# Editing a minibinder against the AP complex sigma subunit

Our target was AP complex subunit sigma.

Target sequence: MIHFILLFSRQGKLRLQKWYITLPDKERKKITREIVQIILSRGHRTSSFVDWKELKLVYKRYASLYFCCAIENQDNELLTLEIVHRYVELLDKYFGNVCELDIIFNFEKAYFILDEFIIGGEIQETSKKIAVKAIEDSDMLQEEL

Starting binder sequence: MTKAAQIIQAFIEKMKASPIDFSEVVRDLEDFLAAHGGEPSYDEAFAFIFKQYDKYAGDEDARDELADMFQAIRIQQVAEENQ

The two are predicted to dock like this:
Amino acid sequence: MIHFILLFSRQGKLRLQKWYITLPDKERKKITREIVQIILSRGHRTSSFVDWKELKLVYKRYASLYFCCAIENQDNELLTLEIVHRYVELLDKYFGNVCELDIIFNFEKAYFILDEFIIGGEIQETSKKIAVKAIEDSDMLQEEL
Amino acid sequence: MTKAAQIIQAFIEKMKASPIDFSEVVRDLEDFLAAHGGEPSYDEAFAFIFKQYDKYAGDEDARDELADMFQAIRIQQVAEENQ
């Protein structure tokens, strides 16, 4: 289960957040500040995966924005990273070279597009099948190298 | 003054109080407000801030303030539309 998704700027300003677990607003703000600080402190060549408390963080930078998913330890981090990549691709296709102001202005559309991939903290089965196929095709290519 | 103008003015005061030199972007925002008599529409504010965001492409601190201001204005607009 995905617990939350954060989209934030290079300066650590939150642009989009989705919480699939119920937490008080004070706790959400505390977690957000902590996660943002951890991710922004990391070097450019570090892994897209970070252990945080009882969770795994899956994150990637796209242009001026960071996308972060917090998943449970039994969840597939590679599948999650592929879903993040596909969400960003769909945003970019929809808005045409997406920037952070496009996300801010069209936040309802950005949330709607996210719900095509993830509902109730669960990756949708159709999106999961597409993502698994993309991972398998990538692994086959890597093996030839 | 409009709600958009009130938000822009609050950010101008924040930027003036900052140790970071925001004097150029503050001037641009003050000129914008004056040109609209302190009563820009939401659409006028959004279009102007998009233009400024592109103008300040090499200045991360200015872009951060512009994006925060844009978001505050957008939240206010949506709140009014839901009345």

Nothing was measured in a lab: the structures were predicted, and each effect was judged by how the model rated the interface.

## Round 1: Glutamine 77 to arginine

We began in the binder's helix 4 with glutamine 77 to arginine, and predicted affinity decreased. Gln77 had only grazed the target's Phe105, and arginine did no more. The differences lay elsewhere. Among them, binder Arg74 gained a salt bridge to target Glu108, while binder Asp68 stopped resting against target Lys13. Those mixed shifts offered no clear explanation, and the starting sequence remained our working design.

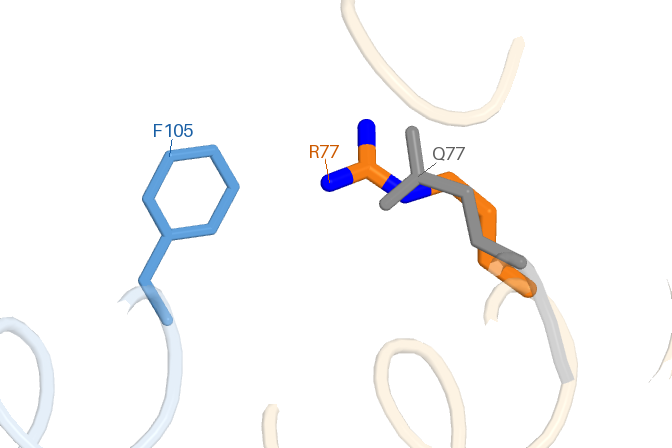
Glutamine 77 to arginine, with the old side chain in gray, the new one in orange and the target's Phe105 in blue. Each close-up shows one of several predicted models, with close polar atoms joined by dashes; the text follows the consensus of the predictions, so the two can differ.

## Round 2: Glutamate 60 to proline

Glutamate 60 to proline, toward the other end of helix 4, scored far below the working design. Glu60 had formed a salt bridge with Arg10, in a loop of the target. With proline, the binder could not be placed reliably. Proline has no charge to offer arginine and also restricts the backbone, so either property may have mattered. Glu60 stayed.

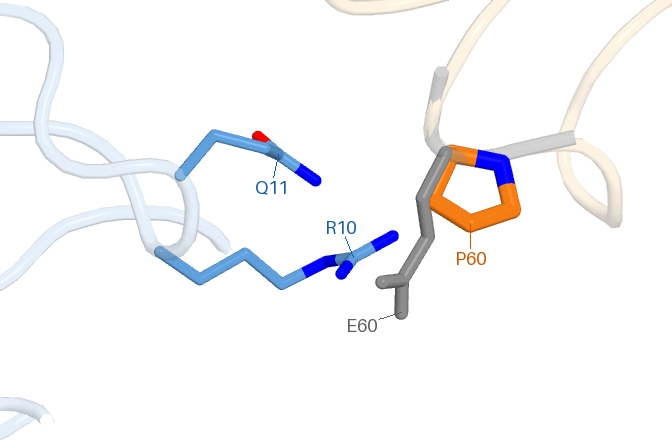
Glutamate 60 to proline, beside the target's Arg10 and Gln11.

## Round 3: Edits at positions 13, 28 and 64

Here the binder took glutamate 13 to aspartate, aspartate 28 to glutamate and aspartate 64 to glutamate. Together they were expected to reduce affinity, and none was kept.

Positions 13 and 28, in helices 1 and 2, had no lasting contact with the target before or after. In helix 4, Asp64 had lain against the target's Gln11 and Lys13 and paired with its Arg15. The longer Glu64 kept Gln11 and Arg15, left Lys13, hydrogen-bonded to target Ser9 and came near the like charge of target Glu100. Because the edits arrived together, we could not assign the loss to any one.

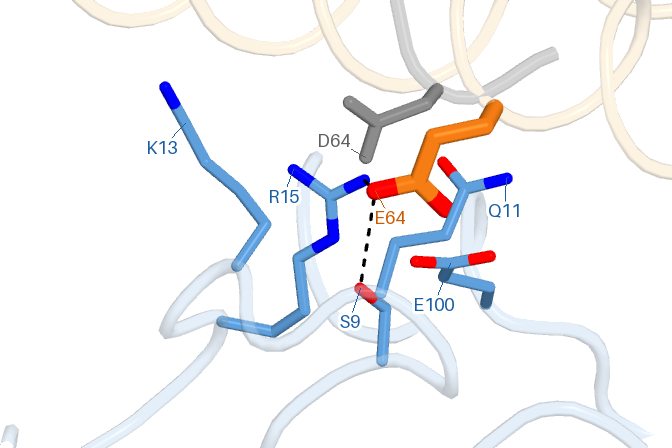
Aspartate 64 to glutamate, among the target's Ser9, Gln11, Lys13, Arg15 and Glu100.

## Round 4: Edits at positions 60, 67 and 74

This round combined glutamate 60 to glutamine, alanine 67 to isoleucine and arginine 74 to phenylalanine, all in helix 4. The variant was predicted to bind far more weakly and was set aside.

Its position on the target was uncertain, so consider what the old residues had done. Glu60 had paired with target Arg10, and Ala67 had sat against target Glu100. Arg74 had stretched across the target's Ile104, Phe105 and Phe107, hydrogen-bonding to the Phe105 backbone. Lost charge, added bulk and a missing hydrogen bond were all plausible causes.

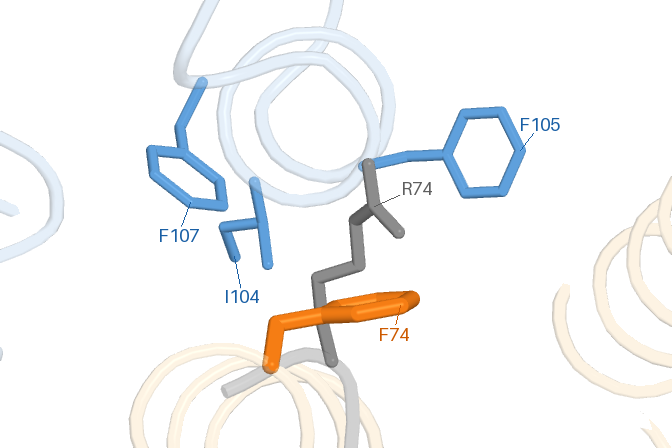
Arginine 74 to phenylalanine, with the target's Ile104, Phe105 and Phe107.

## Round 5: Glutamine 77 to tyrosine

With glutamine 77 to tyrosine, predicted affinity decreased sharply. No dependable complex emerged, and the original glutamine's faint contact with target Phe105 did not explain so large an effect. Notice that both larger replacements fared worse here, even though the position contributed little direct contact. We kept Gln77.

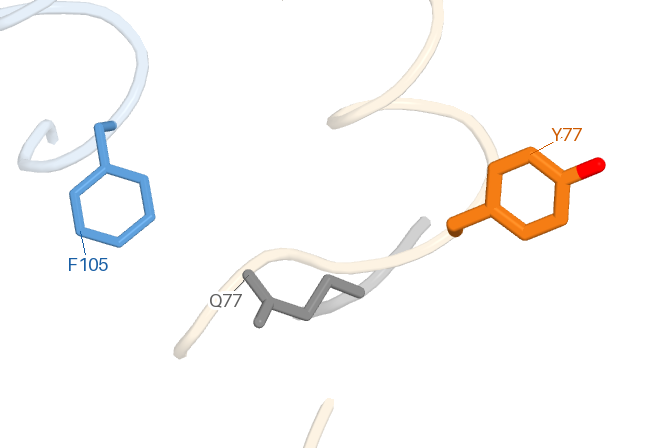
Glutamine 77 to tyrosine, near the target's Phe105.

## Round 6: Glutamate 60 to glutamine

Glutamate 60 to glutamine, this time alone, scored below the working design. Glutamine has nearly the same shape as glutamate, and it still leaned on the target's Arg10, but a neutral amide cannot form the salt bridge. That suggested the charge itself was useful, and Glu60 stayed. The loss was milder than in round 4, implying that the other edits there had added to the damage.

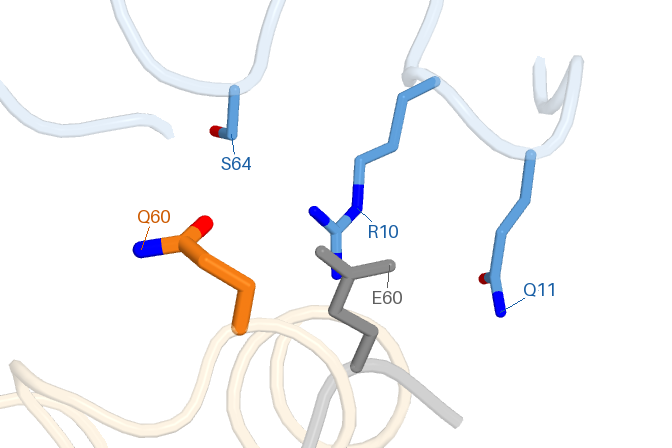
Glutamate 60 to glutamine, with the target's Arg10, Gln11 and Ser64.

## Round 7: Tyrosine 53 to valine

Over in helix 3, tyrosine 53 to valine was expected to reduce affinity greatly. Tyr53 had combined a hydrogen bond to the target's Glu100 with packing against its Leu101. The valine variant could not be positioned with any certainty. Short and lacking a hydroxyl, valine probably fell short in both roles, and it is also less at home in a helix. The edit was dropped.

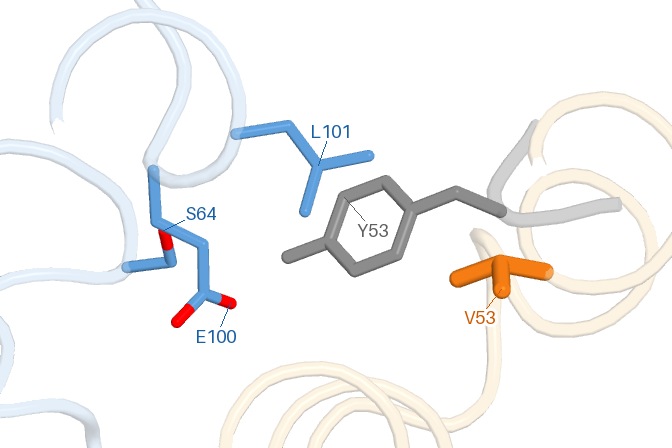
Tyrosine 53 to valine, overlaid on the earlier design's pose beside the target's Ser64, Glu100 and Leu101.

## Round 8: Phenylalanine 50 to tyrosine

One turn away in helix 3 came phenylalanine 50 to tyrosine, and predicted affinity increased. The ring still lay against the target's Leu101, while the new hydroxyl allowed a hydrogen bond to its Asp102. Elsewhere, binder Arg74 lost touch with target Phe107. The likely benefit was that tyrosine preserved the hydrophobic contact while engaging the acid next door. The Tyr50 variant became the working design.

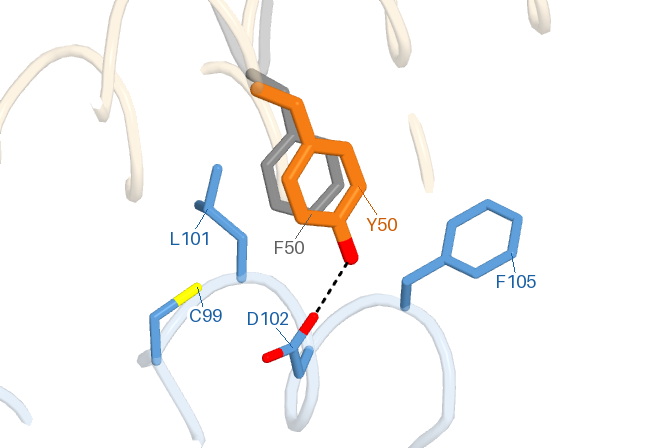
Phenylalanine 50 to tyrosine, with the target's Cys99, Leu101, Asp102 and Phe105.

## Round 9: Phenylalanine 70 to asparagine

Phenylalanine 70 to asparagine scored far below the new working design. From helix 4, Phe70 had nestled against the target's Leu101, Ile104 and Phe105, a distinctly hydrophobic patch. Asparagine yielded no trustworthy arrangement of the complex, presumably because a small polar amide could not cover that surface. Phe70 was retained.

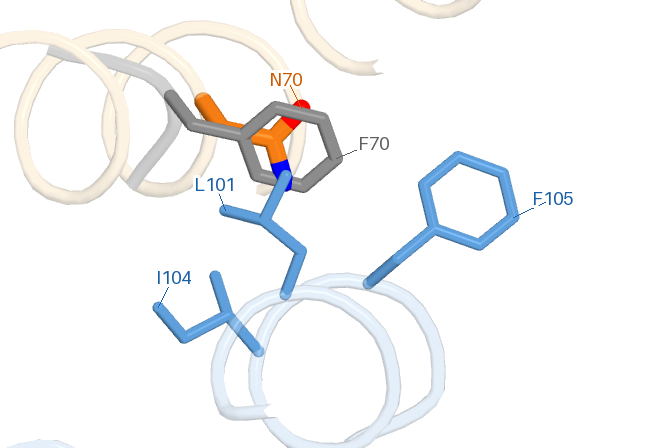
Phenylalanine 70 to asparagine, facing the target's Leu101, Ile104 and Phe105.

## Round 10: Edits at positions 60, 64 and 74

Next we had glutamate 60 to arginine, aspartate 64 to glutamine and arginine 74 to tyrosine. This combination was predicted to bind much more weakly and went no further.

In the working design, Glu60 formed salt bridges with the target's Arg10 and Arg61, and Asp64 also paired with Arg10. Binder Arg74 lay along target Ile104 and Phe105 and held the latter's backbone. The variant had no reliable placement. Reversing one charge and removing another beside target arginines looked unfavorable, but could not be separated from the edit at 74.

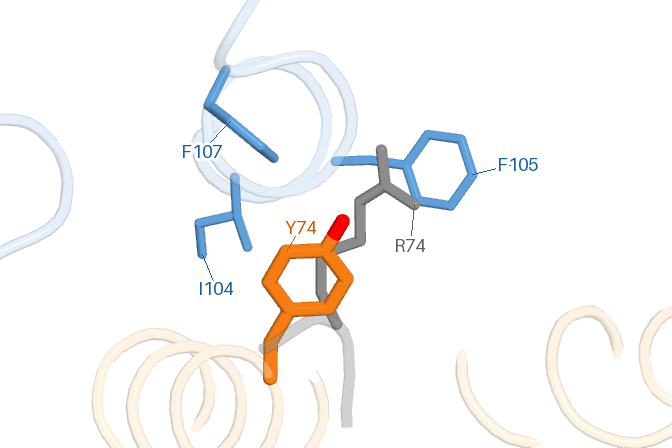
Arginine 74 to tyrosine, superimposed on the earlier design's pose with the target's Ile104, Phe105 and Phe107.

## Round 11: Aspartate 68 to proline

Aspartate 68 to proline brought a large decrease in predicted affinity. Asp68 had touched the target's Lys13 and formed a salt bridge with its Arg15, whereas the variant's binding geometry was unresolved. Proline lacks the backbone hydrogen that helps hold a helix together, so besides removing those contacts, it may have distorted the middle of helix 4. We did not keep it.

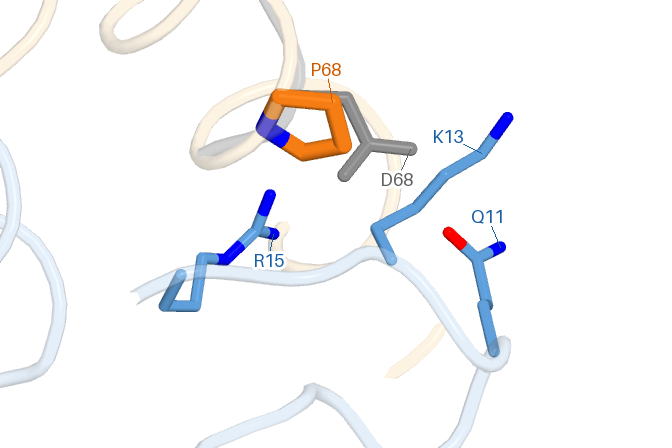
Aspartate 68 to proline, placed on the earlier design's pose near the target's Gln11, Lys13 and Arg15.

## Round 12: Alanine 67 to tryptophan

Next door, alanine 67 to tryptophan scored far below the working design. Alanine's methyl group had fitted against the target's Glu100, and with tryptophan the model found no convincing fit. The simplest reading was a lack of room. That also agreed with the isoleucine in round 4, although that edit was never tested alone. Ala67 stayed.

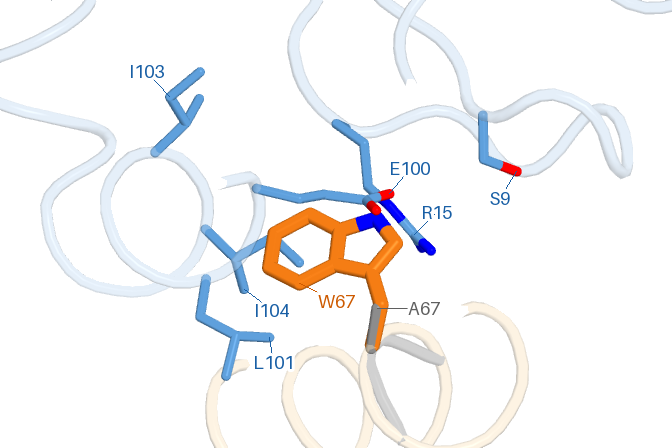
Alanine 67 to tryptophan, overlaid on the earlier design's pose among target residues including Arg15, Glu100 and Ile104.

## Round 13: Arginine 74 to tryptophan

Arginine 74 to tryptophan was expected to reduce affinity substantially and was discarded. Arginine's long, flexible side chain had rested on the target's Ile104 and Phe105 while hydrogen-bonding to the Phe105 backbone. The new complex was too uncertain to read, but a rigid ring probably could not reproduce that combination. Phenylalanine and tyrosine here had also accompanied large losses, though alongside other edits.

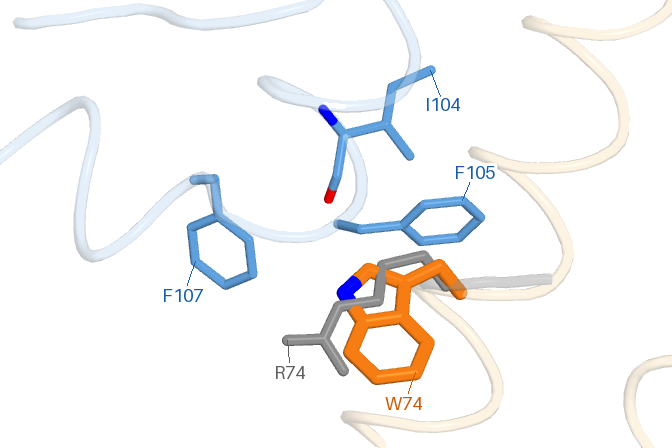
Arginine 74 to tryptophan, beside the target's Ile104, Phe105 and Phe107.

## Round 14: Tyrosine 50 to leucine

With tyrosine 50 to leucine, the binder was predicted to bind far more weakly. Tyr50 had joined packing on target Leu101 to a hydrogen bond with target Asp102, and the leucine variant had no well-defined placement. Remember that phenylalanine had supported a complex without any hydroxyl. The ring's shape and reach therefore seemed to matter beyond simple hydrophobicity, and Tyr50 remained.

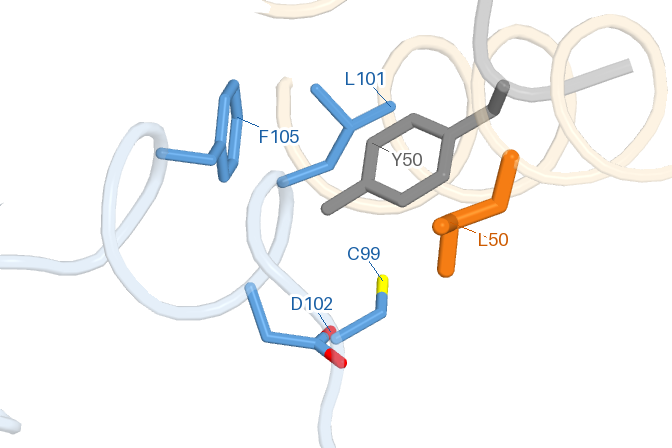
Tyrosine 50 to leucine, with the target's Cys99, Leu101, Asp102 and Phe105.

## Round 15: Phenylalanine 70 to arginine

After phenylalanine 70 to arginine, predicted affinity decreased steeply. The ring that had covered the target's Leu101, Ile104 and Phe105 was gone, and no credible complex was predicted. Arginine has the length that asparagine lacked, but burying its charge on a greasy surface would be costly. Both results pointed to a need for hydrophobic bulk, and we kept Phe70.

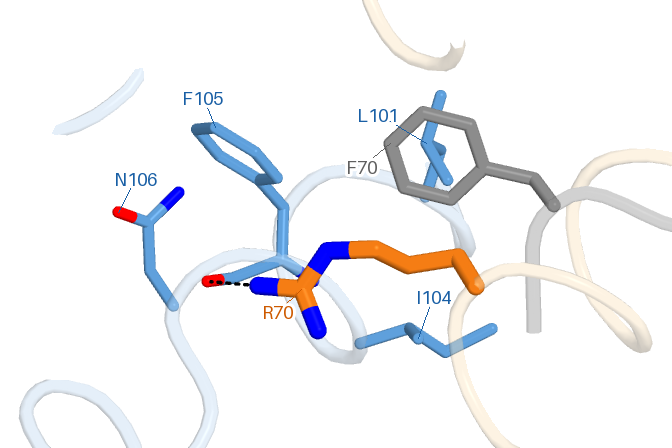
Phenylalanine 70 to arginine, facing the target's Leu101, Ile104, Phe105 and Asn106.

## Round 16: Aspartate 68 to asparagine

Aspartate 68 to asparagine was expected to enhance affinity. Where aspartate had touched the target's Lys13 and formed a salt bridge with its Arg15, asparagine hydrogen-bonded to the target's Gln11 and Arg15.

Why might giving up a salt bridge help? An amide can both donate and accept hydrogen bonds, and it may also have eased repulsion from the binder's nearby Asp64 and Glu65. Unlike proline, it leaves the helix's backbone bonding available. Asn68 joined Tyr50 in the working design.

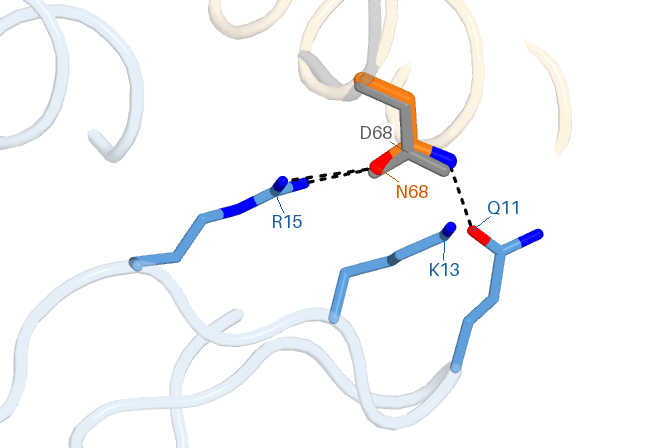
Aspartate 68 to asparagine, with the target's Gln11, Lys13 and Arg15.

## Round 17: Aspartate 64 to glutamate

Aspartate 64 to glutamate, now on its own, left predicted affinity essentially unchanged. Asp64 had paired with the target's Arg10, while Glu64 paired with its Arg15 and hydrogen-bonded to its Ser9. Both touched target Gln11 and sat near the negative charge of target Glu100. Meanwhile, binder Asn68 lost its hydrogen bond to Gln11. Gains and losses apparently balanced, and the working design kept Asp64.

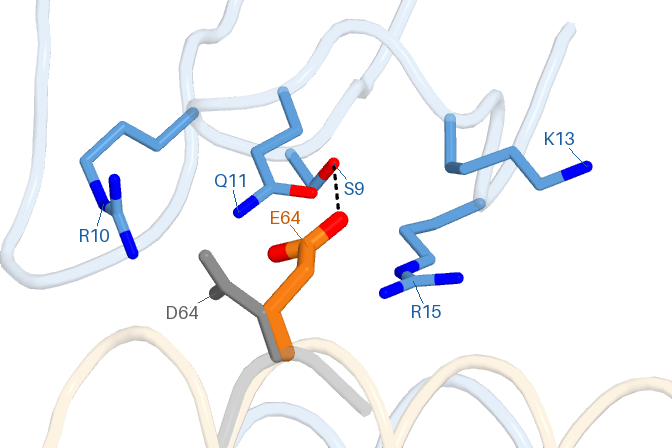
Aspartate 64 to glutamate, among the target's Ser9, Arg10, Gln11, Lys13 and Arg15.

## Round 18: Isoleucine 49 to tyrosine

Back in helix 3, isoleucine 49 to tyrosine scored below the working design. Isoleucine had only brushed the target's Leu101, and the larger tyrosine did the same. The contacts did not account for the decrease, and Ile49 stayed.

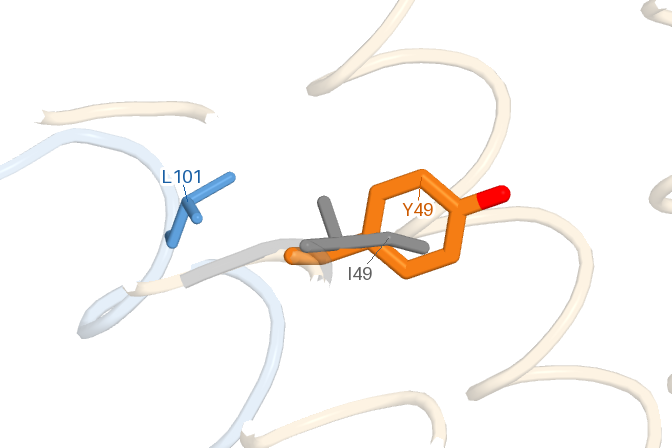
Isoleucine 49 to tyrosine, near the target's Leu101.

## Round 19: Edits at positions 2, 64 and 65

This round combined threonine 2 to serine, aspartate 64 to glutamate and glutamate 65 to glutamine. The variant was predicted to bind more tightly, and all three edits entered the working design.

Position 2, in a loop, made no persistent target contact either way. Glu64 again traded the target's Arg10 for its Arg15 and Ser9. Beside it in helix 4, Glu65 had hydrogen-bonded to target Gln11, whereas Gln65 had no regular partner on the target. Gln11 also lost its bond to binder Asn68 but gained one from binder Asp61, and binder Ala67 came away from target Glu100.

Since Glu64 alone had made no clear difference, the gain seemed to need at least one of its companions. Removing a charge from an acidic stretch of helix was one possible reason, but no variant isolated it.

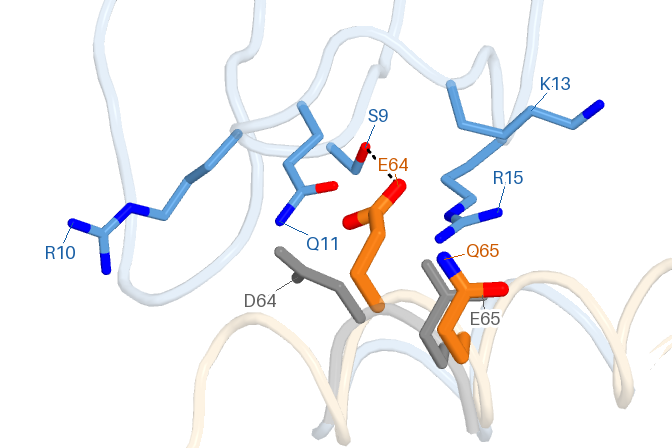
Aspartate 64 to glutamate and glutamate 65 to glutamine, with the target's Ser9, Arg10, Gln11, Lys13 and Arg15.

## What this target wants from a binder

The best design overall came from round 19 and scored far above the start, with a confidently predicted interface. Its new residues were Ser2, Tyr50, Glu64, Gln65 and Asn68.

Final binder sequence: MSKAAQIIQAFIEKMKASPIDFSEVVRDLEDFLAAHGGEPSYDEAFAFIYKQYDKYAGDEDAREQLANMFQAIRIQQVAEENQ

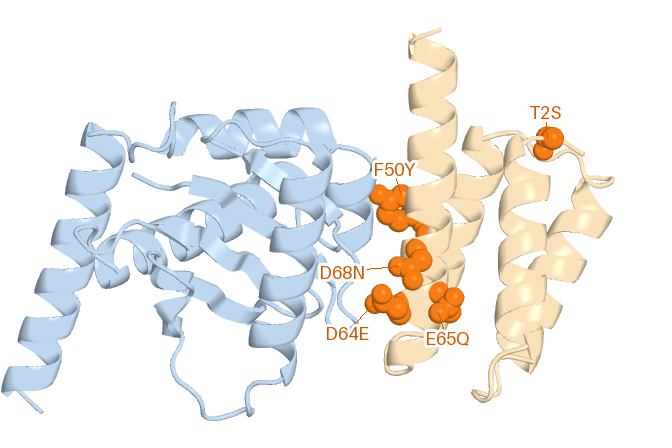
The whole final complex, with the target in pale blue, the binder in pale orange and side chains that differ from the start as orange spheres.

So what did the predictions favor? First, they favored aromatic cover for the target's hydrophobic patch of Leu101, Ile104 and Phe105. The binder's Phe70 spanned that patch, with Phe46 alongside, while Tyr50 and Tyr53 added hydrogen bonds to the target's Asp102 and Glu100, respectively. Nearby, binder Arg74 held the backbone of target Phe105, and the untested Val78 met target Phe107.

Second, they favored well-placed acids and amides facing the target's stretch from Ser9 to Arg15. On the binder, that meant glutamate at 60 for target Arg10, either acid at 64, and asparagine over aspartate at 68. The binder's Asp61 and Gln71 supplied further hydrogen bonds, though neither was edited. Swapping an acid for its amide lowered predicted affinity at 60 and raised it at 68, so charge had to be judged site by site.

Finally, the predictions argued against proline in helix 4, polar or charged residues at 70, and aliphatic replacements for the rings at 50 and 53. They also disfavored bulk at 67, an aromatic ring at 74, and larger side chains at the peripheral positions 49 and 77. The edits that lasted were all small chemical adjustments that left the aromatic contacts in place.